Nanobody substitutions against a DUF4197 domain-containing protein

The target is a DUF4197 domain-containing protein from Gammaproteobacteria.

Target sequence: MSVNSMPRRAGLLAAVLGLTLAPAQAGWQDMLKGVLGGGGQDAGTETAVESAAGAPDAGAMTQAVLDALQVGVRRAVDTLGRQGGFLQDRAVRIPLPQELQTAESLLRRLGQDRYADAFIESMNRAAEQAVPQTTDILIDTIKGMSVSDARGIVQGGDDAATRYFQQHSSAQLAEVIRPIVSENMDRVGVTSRYKQFVSRAGFLESFVAEDTLDLDAYVTNRTLDGLFLKLAEEEKRIREQPVARTTEILKDVFGYFDR

Starting nanobody, numbered sequentially along the chain: QVQLQESGGGLVQPGGSLRLSCAASGFTFGDYYMSWVRQAPGEGREWVSYITNIFGFTYYADSVKGRFTIARDNVKNTLYLLMDSLKSDDTAVYYCARTPEFLNPKYVDSPFFVWGQGTQVTVSS

This is the structural model for those sequences.
């Protein structure tokens, strides 16, 4: 059987594939959830590998995964929560939605680019202000997470722990983070800047009824993208750079697997 | 040309499970949000779920929360809907859709959506 793991570096998807020739009581549903979720509810099939002398045990590897995520979250929040943390970082900057880019181009050709810039700046400022308020939610979510294949994560790719975390927290985080983002969008006046932008563009008002917009969801989704992108970058630093390993468990576990 | 082709529909008993797939081509799949939308006979379209593009944050209609799972594979340009604990009320044509980022997905009649062909799911004894 082909290891149908044709996973390329698909960016954010875990490459763990549990295809075996054994009778798969997991079924396609469990396999799909496992592949897309980065783990699954497979009981006992991915338990800790037999420890070699001197190797970290499963408990140590689990703690290293949790510590990497917690350290990474604090660093990501510190970076993103500063003024310009989103706006001045091209990797995470929140742009106008693709569907508004025609109106953006029109305003810029007409020399009225300040309305597009003000709207973009307001969304990024809302994200920057929201992110410090998400720290405890992210840390608590990490602390409550079960890690079923710590060795696979420790020895995985540059963002294996980040992807595992995202896959096990995705819907819950989106729901609990949205109110925080919405509150900061209100404080910055994102909706007001949107209305000024649309009013100057003119034609877009006829497309977009005011109650069909979900700017809160858009900015929430982009804020979460930025958080997880920076978390992945911090995980990579912990994996590659000994100076990034600020806890003893990080030094012990990731240092053991260094080559 | 944007193309979305659903598959995996069929007849299933109540309590059963089904996996839908949607093969996407003609656009950069990883740049877009994607949705599942369903339409029961004689009814309007009902949004089911959407998934964001970069890290795959997911959202579900209350009617399917806890039973359905949306997923995407940006390498294979494929969207999935894993449906568990199916009920007769889930009987519908299921559509894959490329979804605008800024519109409330519950307003599925927006011209910014790009639709697939649909696949029939029938839940009955």
């Amino acid at each position: 059987m082909s290891v149908n793991s044709m996973p390329r570096r698909a960016g954010l998807l875990a490459a763990v594939l549990g295809l075996t020739l054994a009778p798969a009581q997991a079924g396609w549903q469990d396999m799909l959830k496992g592949v897309l979720g980065g783990g699954g509810q497979d009981a006992g099939t991915e338990t800790a590998v037999e420890s070699a002398a001197g190797a970290p045990d499963a408990g140590a590897m689990t703690q290293a995964v949790l510590d990497a995520l917690q350290v990474g979250v604090r660093r990501a929040v510190d970076t993103l929560g500063r003024q310009g943390g989103f706006l001045q970082d091209r990797a995470v900057r929140i742009p106008l939605p693709q569907e508004l880019q025609t109106a953006e181009s029109l305003l810029r050709r007409l020399g009225q680019d300040r309305y597009a810039d003000a709207f973009i700046e307001s969304m990024n400022r809302a994200a920057e202000q929201a992110v410090p308020q998400t720290t405890d939610i992210l840390i608590d979510t990490i602390k409550g997470m079960s890690v079923s294949d710590a060795r696979g994560i420790v020895q995985g790719g540059d963002d294996a722990a980040t992807r595992y975390f995202q896959q096990h927290s995705s819907a819950q985080l989106a729901e609990v983070i949205r109110p925080i983002v919405s509150e900061n969008m209100d404080r910055v006046g994102v909706t007001s800047r949107y209305k000024q932008f649309v009013s100057r563009a003119g034609f877009l008002e006829s497309f977009v009824a005011e109650d069909t917009l979900d700017l809160d969801a858009y900015v929430t989704n982009r804020t979460l993208d930025g958080l997880f992108l920076k978390l992945a970058e911090e995980e990579k630093r912990i994996r590659e750079q000994p100076v990034a390993r600020t806890t003893e468990i990080l030094k012990d576990v990731f240092g053991y697997f260094d080559r | 040309q944007v193309q979305l082709q659903e598959s995996g529909g069929g007849l299933v008993q109540p309590g059963g499970s089904l996996r839908l797939s949607c093969a996407a081509s003609g656009f950069t799949f990883g740049d877009y949000y994607m949705s599942w939308v369903r339409q029961a006979p004689g009814e309007g379209r009902e949004w089911v779920s959407y998934i964001t593009n970069i890290f795959g944050f997911t959202y579900y209609a209350d009617s399917v929360k806890g039973r359905f799972t949306i997923a995407r594979d940006n390498v294979k340009n494929t969207l999935y809907l894993l449906m568990d604990s199916l009920k007769s009320d889930d009987t519908a044509v299921y559509y894959c859709a490329r979804t605008p980022e800024f519109l409330n997905p519950k307003y599925v009649d927006s011209p910014f959506f790009v639709w697939g062909q649909g696949t029939q799911v029938t839940v009955s004894s």

Every structure here is computed, and every verdict on binding is a prediction drawn from the modelled interface, not a measurement.

Step 1. The starting nanobody is the first parent and receives p.Asp31Glu and p.Tyr33Phe in CDR1, with p.Phe55Leu in CDR2. The modelled interaction gets far weaker, and the parent stays. In the parent, the Asp31 backbone hydrogen-bonds to target Gln98, and Tyr33 grazes target Tyr218 and Asn221. Binder Phe55 lies against target Gln166, Asp225, Phe228 and Leu229, with its backbone bonded to Gln166. The variant cannot be placed reliably on the target, so there are no new contacts to show which substitution is responsible.

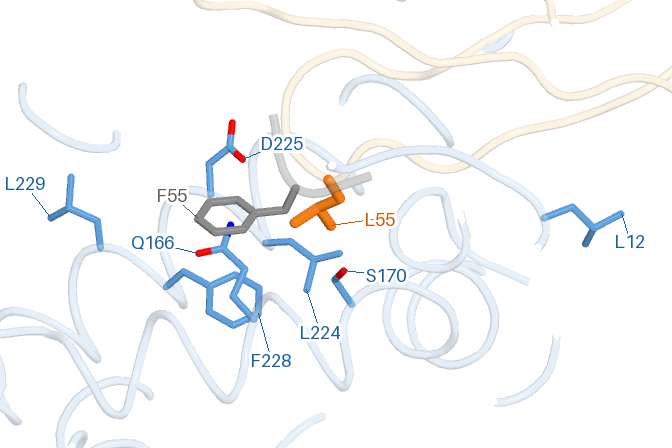
The p.Phe55Leu site, with the old side chain gray, the new one orange, and target residues including Gln166, Asp225, Phe228 and Leu229 blue. Throughout, dashed lines are the polar contacts of just the one model drawn; the text follows the consensus of the predictions, so the two can differ.

Step 2. CDR2 takes p.Thr52Ile, p.Gly56Tyr and p.Tyr59Pro. The set is predicted to be severely damaging and is dropped. Parent Thr52 and Tyr59 both rest on target Asn221, Tyr59 also hydrogen-bonds to it and touches target Ala174, and the Gly56 backbone bonds to target Gln166. The variant sits differently, with none of the substituted residues in lasting contact. Proline may distort the backbone, or tyrosine may not fit where glycine does, but these effects cannot be separated.

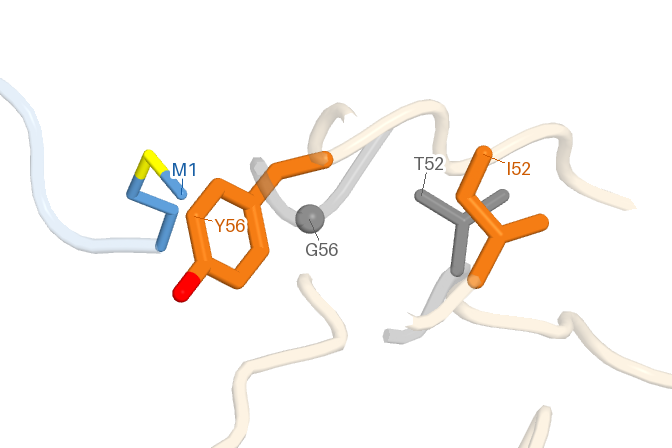
The p.Gly56Tyr and p.Thr52Ile sites with target Met1, the old binder overlaid on the new pose.

Step 3. On its own, p.Tyr59Phe removes a hydroxyl from CDR2. This variant is predicted to bind more weakly, so Tyr59 stays. The ring still meets target Ala174 and Asn221, but the hydrogen bond to Asn221 is gone. The binder shifts and gains a bond from its Phe55 backbone to target Asp225, apparently too little to compensate. The hydroxyl probably matters because it gives the target's amide a polar partner.

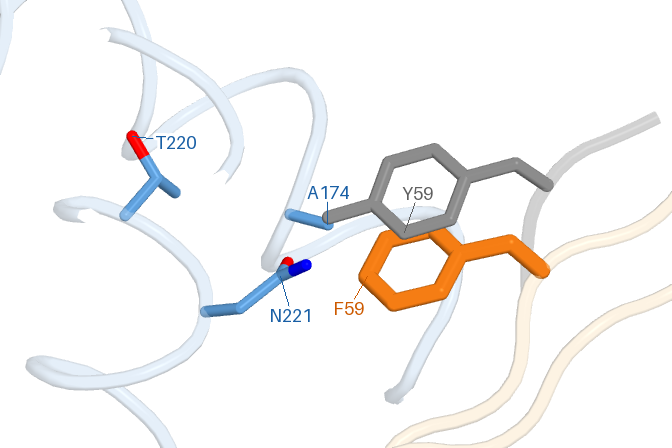
The p.Tyr59Phe site beside target Ala174, Thr220 and Asn221.

Step 4. The substitutions are p.Ile54Gly and p.Phe55His in CDR2, with p.Glu101Asp in CDR3. Predicted binding falls sharply, and none is kept. Binder position 54 loses its contact with target Asp225, and position 55 leaves the patch around target Phe228. The shorter Asp101 retains the contact with target Tyr218 and the salt bridge to Arg222, but lacks the hydrogen bonds that Glu101 makes to target Gln98 and Glu99. Bonds from binder Asp31, Tyr50 and Gly56 also disappear, so the losses extend beyond the substituted sites.

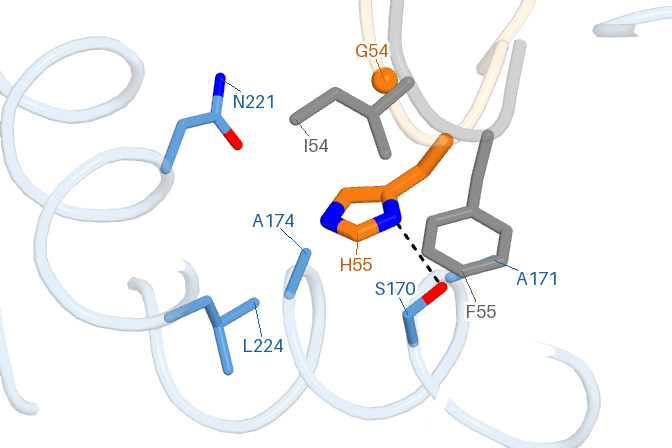
The p.Phe55His and p.Ile54Gly sites near target Ser170, Ala174, Asn221 and Leu224, the old binder overlaid on the new pose.

Step 5. Here p.Phe55His is made alone. The modelled interaction gets weaker, and the parent is unchanged. His55 keeps the backbone bond to target Gln166, still lies against Asp225 and Phe228, and adds a hydrogen bond to Asp225. It gives up packing against target Gln166 and Leu229, while binder Gly56 and Phe57 also lose their hold on Gln166. The new bond seems not to repay those losses. The drop is smaller than in step 4, which suggests that the other substitutions there add harm.

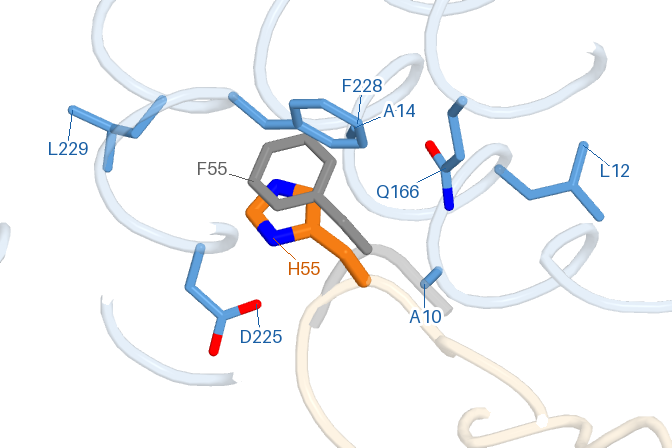
The p.Phe55His site among target Gln166, Asp225, Phe228 and Leu229.

Step 6. CDR2 receives p.Phe55Ala, and CDR3 receives p.Thr99Leu and p.Asn104Ser. The variant is predicted to bind much more weakly and is set aside. Ala55 touches target Asp225 and bonds through its backbone to Gln166 and Asp225, but does not reach Phe228 or Leu229. Binder position 99 only brushes target Glu99, before and after. Ser104 keeps the backbone bond to target Thr212 without the packing that asparagine supplies. Thinner contact in both loops may contribute, as could an effect of Leu99 on the shape of CDR3.

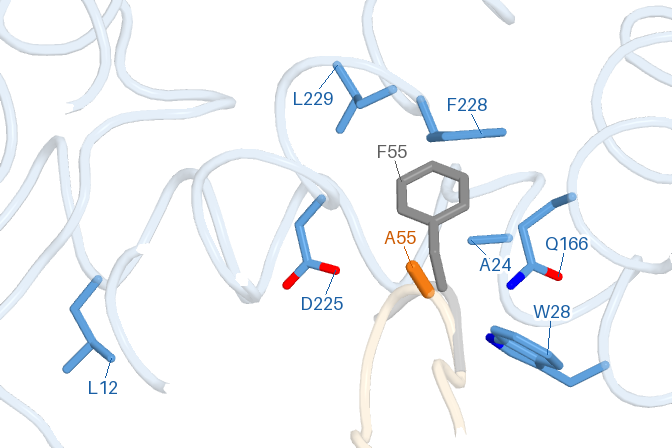
The p.Phe55Ala site with target residues including Gln166, Asp225, Phe228 and Leu229.

Step 7. This step combines p.Phe55Ser in CDR2 with p.Asn104Lys and p.Tyr107Ala in CDR3. The combination is predicted to be advantageous and becomes the parent. Ser55 trades aromatic packing for a hydrogen bond to target Asp225. Lys104 keeps the contacts with target Thr212, adds a hydrogen bond to the Asp211 backbone and lies against Asp214, an acidic stretch that should suit its positive charge. Ala107 touches target Thr212 but no longer Asp211. Elsewhere, binder Tyr33 replaces Tyr50 as a hydrogen-bond partner of target Asn221, Phe57 moves from target Gln166 to Asn221, Gly56 loses its bond to Gln166, and Phe112 reaches target Val208. This step alone cannot assign the credit.

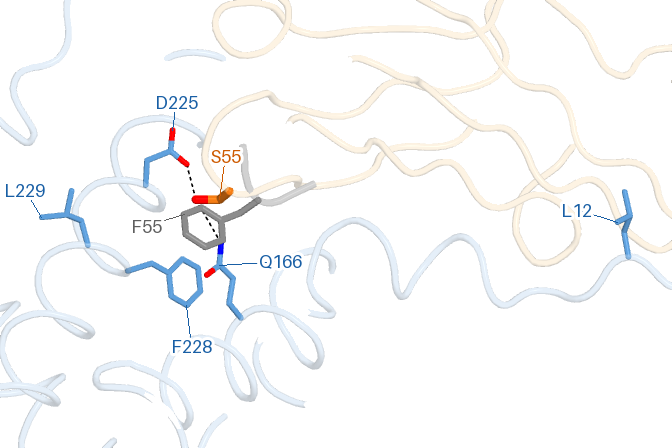
The p.Phe55Ser site facing target Gln166, Asp225, Phe228 and Leu229.

Step 8. With p.Ser55Phe, the original ring returns to CDR2. It is predicted to be tolerated, with about no change, and the parent keeps Ser55. Packing against target Gln166, Asp225, Phe228 and Leu229 returns as the hydrogen bond to Asp225 goes, so the two arrangements appear comparable. The gain in step 7 therefore probably comes from Lys104, Ala107 or both.

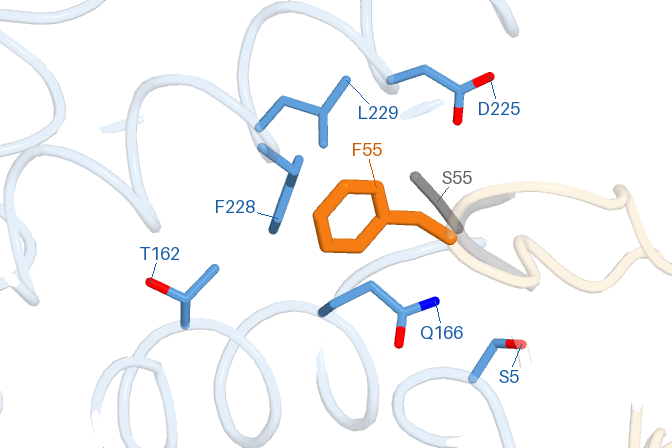
The p.Ser55Phe site alongside target Gln166, Asp225, Phe228 and Leu229.

Step 9. In CDR3, p.Glu101Gln replaces an acid with an amide of similar length. The modelled interaction gets stronger, and Gln101 is carried forward. In the outgoing parent, Glu101 sits near the like charge of target Glu99 and no longer makes the starting design's salt bridge to Arg222. Gln101 preserves the hydrogen bonds to target Gln98 and Glu99 and the contact with Tyr218, and now packs against Gln98 and Glu99 instead of Pro97. Relief of charge repulsion without loss of reach is the likely explanation.

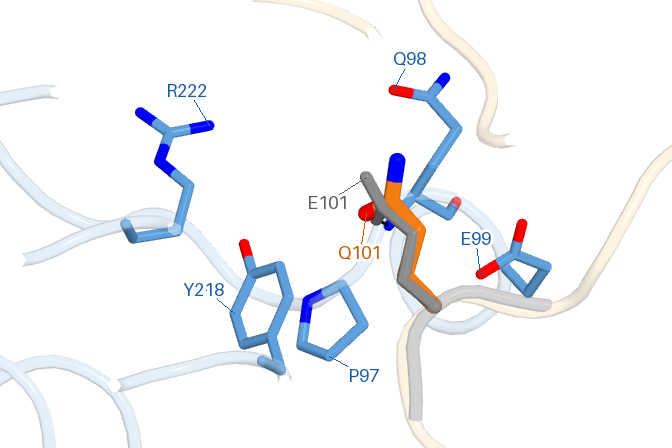
The p.Glu101Gln site with target Pro97, Gln98, Glu99, Tyr218 and Arg222.

Step 10. The parent receives p.Phe57Trp and p.Tyr59Lys in CDR2, plus p.Leu103Phe in CDR3. Together they are predicted to be highly damaging and are discarded. Trp57 stays on target Ser170 and Asn221 and gains Ala174, but leaves the hydrophobic Leu224 and Phe228. Lys59 keeps none of the tyrosine's contacts, whereas Phe103 adds target Leu213 to the existing contact with Thr212. Binder Gln101 also lets go of target Gln98. Losing Tyr59 plausibly contributes, given step 3, though its share is unknown.

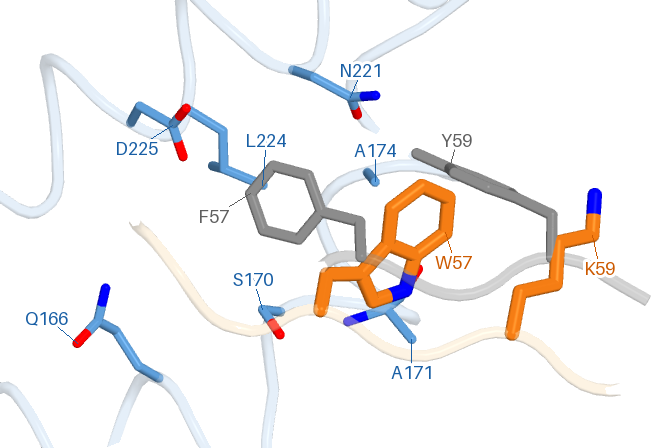
The p.Phe57Trp and p.Tyr59Lys sites near target Ser170, Ala174, Asn221 and Leu224.

Step 11. In CDR1, p.Asp31Asn removes a negative charge. Predicted binding is essentially unchanged, and Asp31 stays. Either residue rests against target Gln98, which suggests that this contact does not depend on the charge.

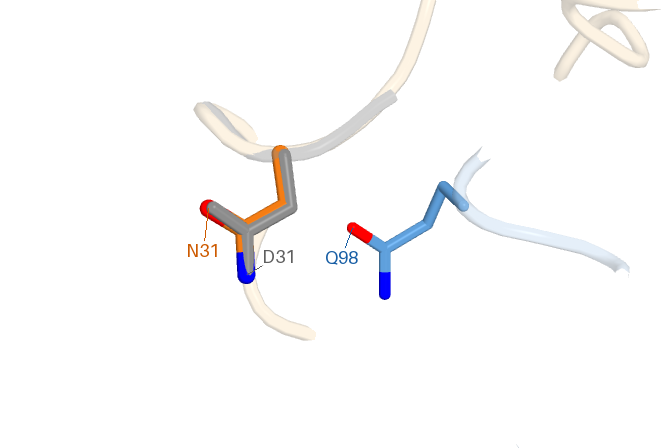
The p.Asp31Asn site next to target Gln98.

Step 12. Here p.Tyr50Gly in CDR2 accompanies p.Phe102Leu and p.Leu103His in CDR3. The modelled interaction becomes much weaker, and the parent stands. Parent Phe102 nestles among target Pro97, Glu99, Leu100, Tyr194 and Val208, with its backbone bonded to that of Asp214. The variant adopts a different pose, in which Leu102 meets only target Glu99 and Leu213, and His103 touches Thr212 and Leu213. Gly50 lacks the tyrosine's marginal contact with target Ala217 and Asn221. Removing the Phe102 ring from a largely hydrophobic site is a plausible cause, but it is not tested alone.

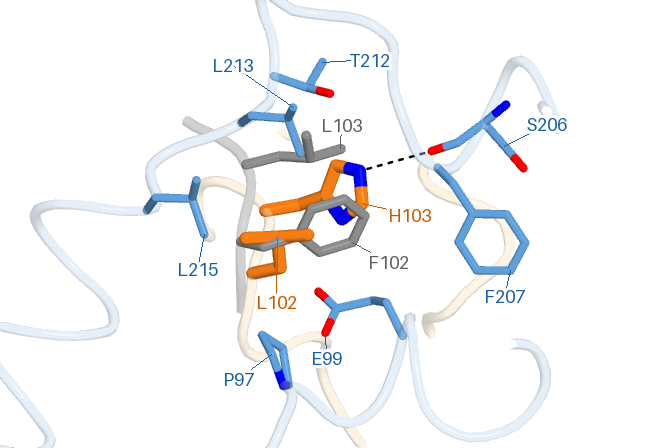
The p.Phe102Leu and p.Leu103His sites with target residues including Pro97, Glu99, Thr212 and Leu213.

Step 13. CDR2 takes p.Gly56Lys and p.Phe57Ile, and CDR3 takes p.Phe113Tyr. The variant is predicted to bind more tightly and becomes the parent. Lys56 just grazes target Ser170, where the glycine has no persistent contact. Ile57 keeps target Ser170, Asn221 and Leu224 but gives up Phe228, which binder Ser55 now touches. Position 113 has no stable target contact in either form. These modest rearrangements do not clearly explain the gain.

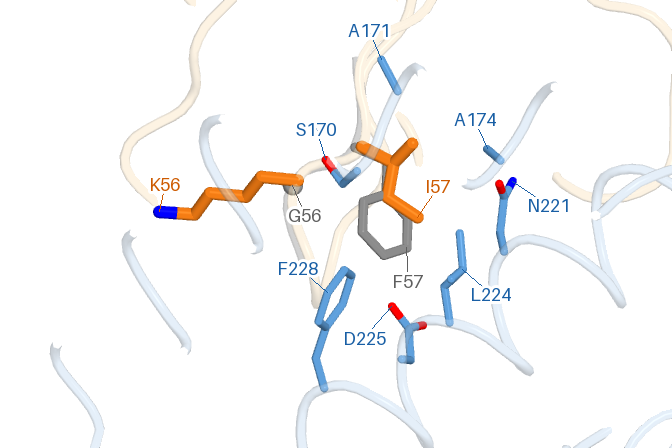
The p.Phe57Ile and p.Gly56Lys sites beside target Ser170, Asn221, Leu224 and Phe228.

Step 14. The substitutions are p.Ile54Lys in CDR2, with p.Lys104Pro and p.Phe112Gly in CDR3. Far weaker binding is predicted, and the parent is retained. In the parent, Ile54 meets target Asp225, Lys104 engages target Asp211, Thr212 and Asp214, and Phe112 covers target Glu99, Leu204, Phe207 and Val208. No dependable placement emerges for the variant. Proline cannot donate a backbone hydrogen bond and glycine offers no hydrophobic side chain, but both explanations remain conjecture.

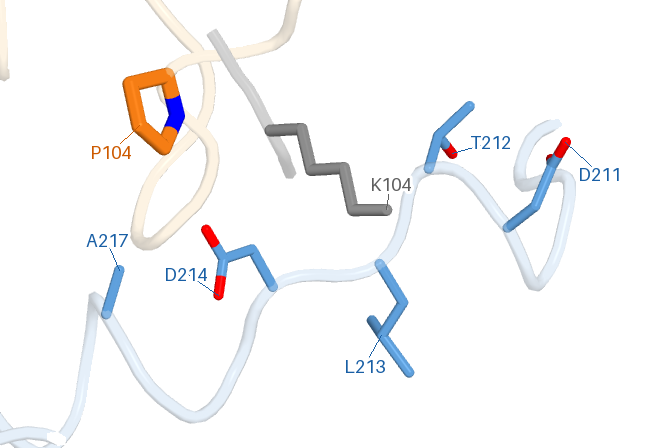
The p.Lys104Pro site near target Asp211, Thr212 and Asp214, the variant overlaid on the earlier design's pose.

The best design is the one from step 13, carrying p.Phe55Ser, p.Gly56Lys, p.Phe57Ile, p.Glu101Gln, p.Asn104Lys, p.Tyr107Ala and p.Phe113Tyr. Its interface is modelled with confidence, and it is predicted to bind far more tightly than the starting nanobody.

Final sequence: QVQLQESGGGLVQPGGSLRLSCAASGFTFGDYYMSWVRQAPGEGREWVSYITNISKITYYADSVKGRFTIARDNVKNTLYLLMDSLKSDDTAVYYCARTPQFLKPKAVDSPFYVWGQGTQVTVSS

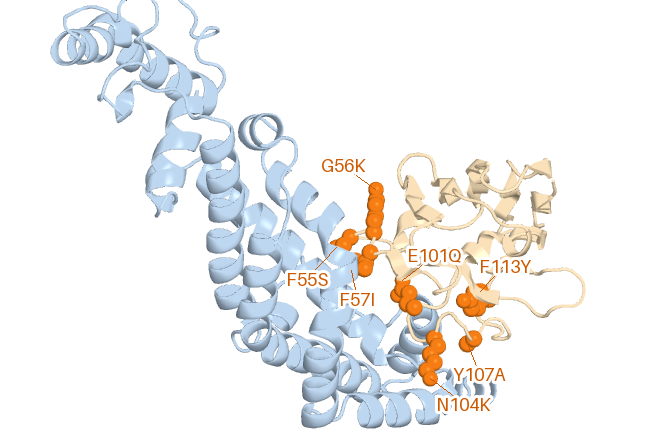
The whole final complex, with the target pale blue, the binder pale orange and the side chains that differ from the start as orange spheres.

Against this target, the predictions favor an interface carried by CDR2 and CDR3. In CDR3, the clearest preference is for neutral glutamine over glutamate at binder position 101, beside target Glu99. The favored designs keep Phe102 and Phe112 on the hydrophobic surface around target Leu100, Phe207 and Val208, although neither ring is tested singly. They also place Lys104 and a small Ala107 along the acidic stretch from target Asp211 to Asp214, a benefit supported only for the pair.

In CDR2, the predictions favor Tyr59 with its hydroxyl bonded to target Asn221. Binder position 55 accepts either serine, bonding to target Asp225, or phenylalanine, covering target Phe228 and Leu229, while histidine fares worse than phenylalanine. Hydrophobic Ile57 fits against target Leu224, but its benefit cannot be separated from that of Lys56 and Tyr113. In CDR1, position 31 takes aspartate or asparagine about equally. The predictions argue against removing the Tyr59 hydroxyl, leaving an unpaired negative charge beside target Glu99, and making combined changes that replace contacting side chains with glycine or proline.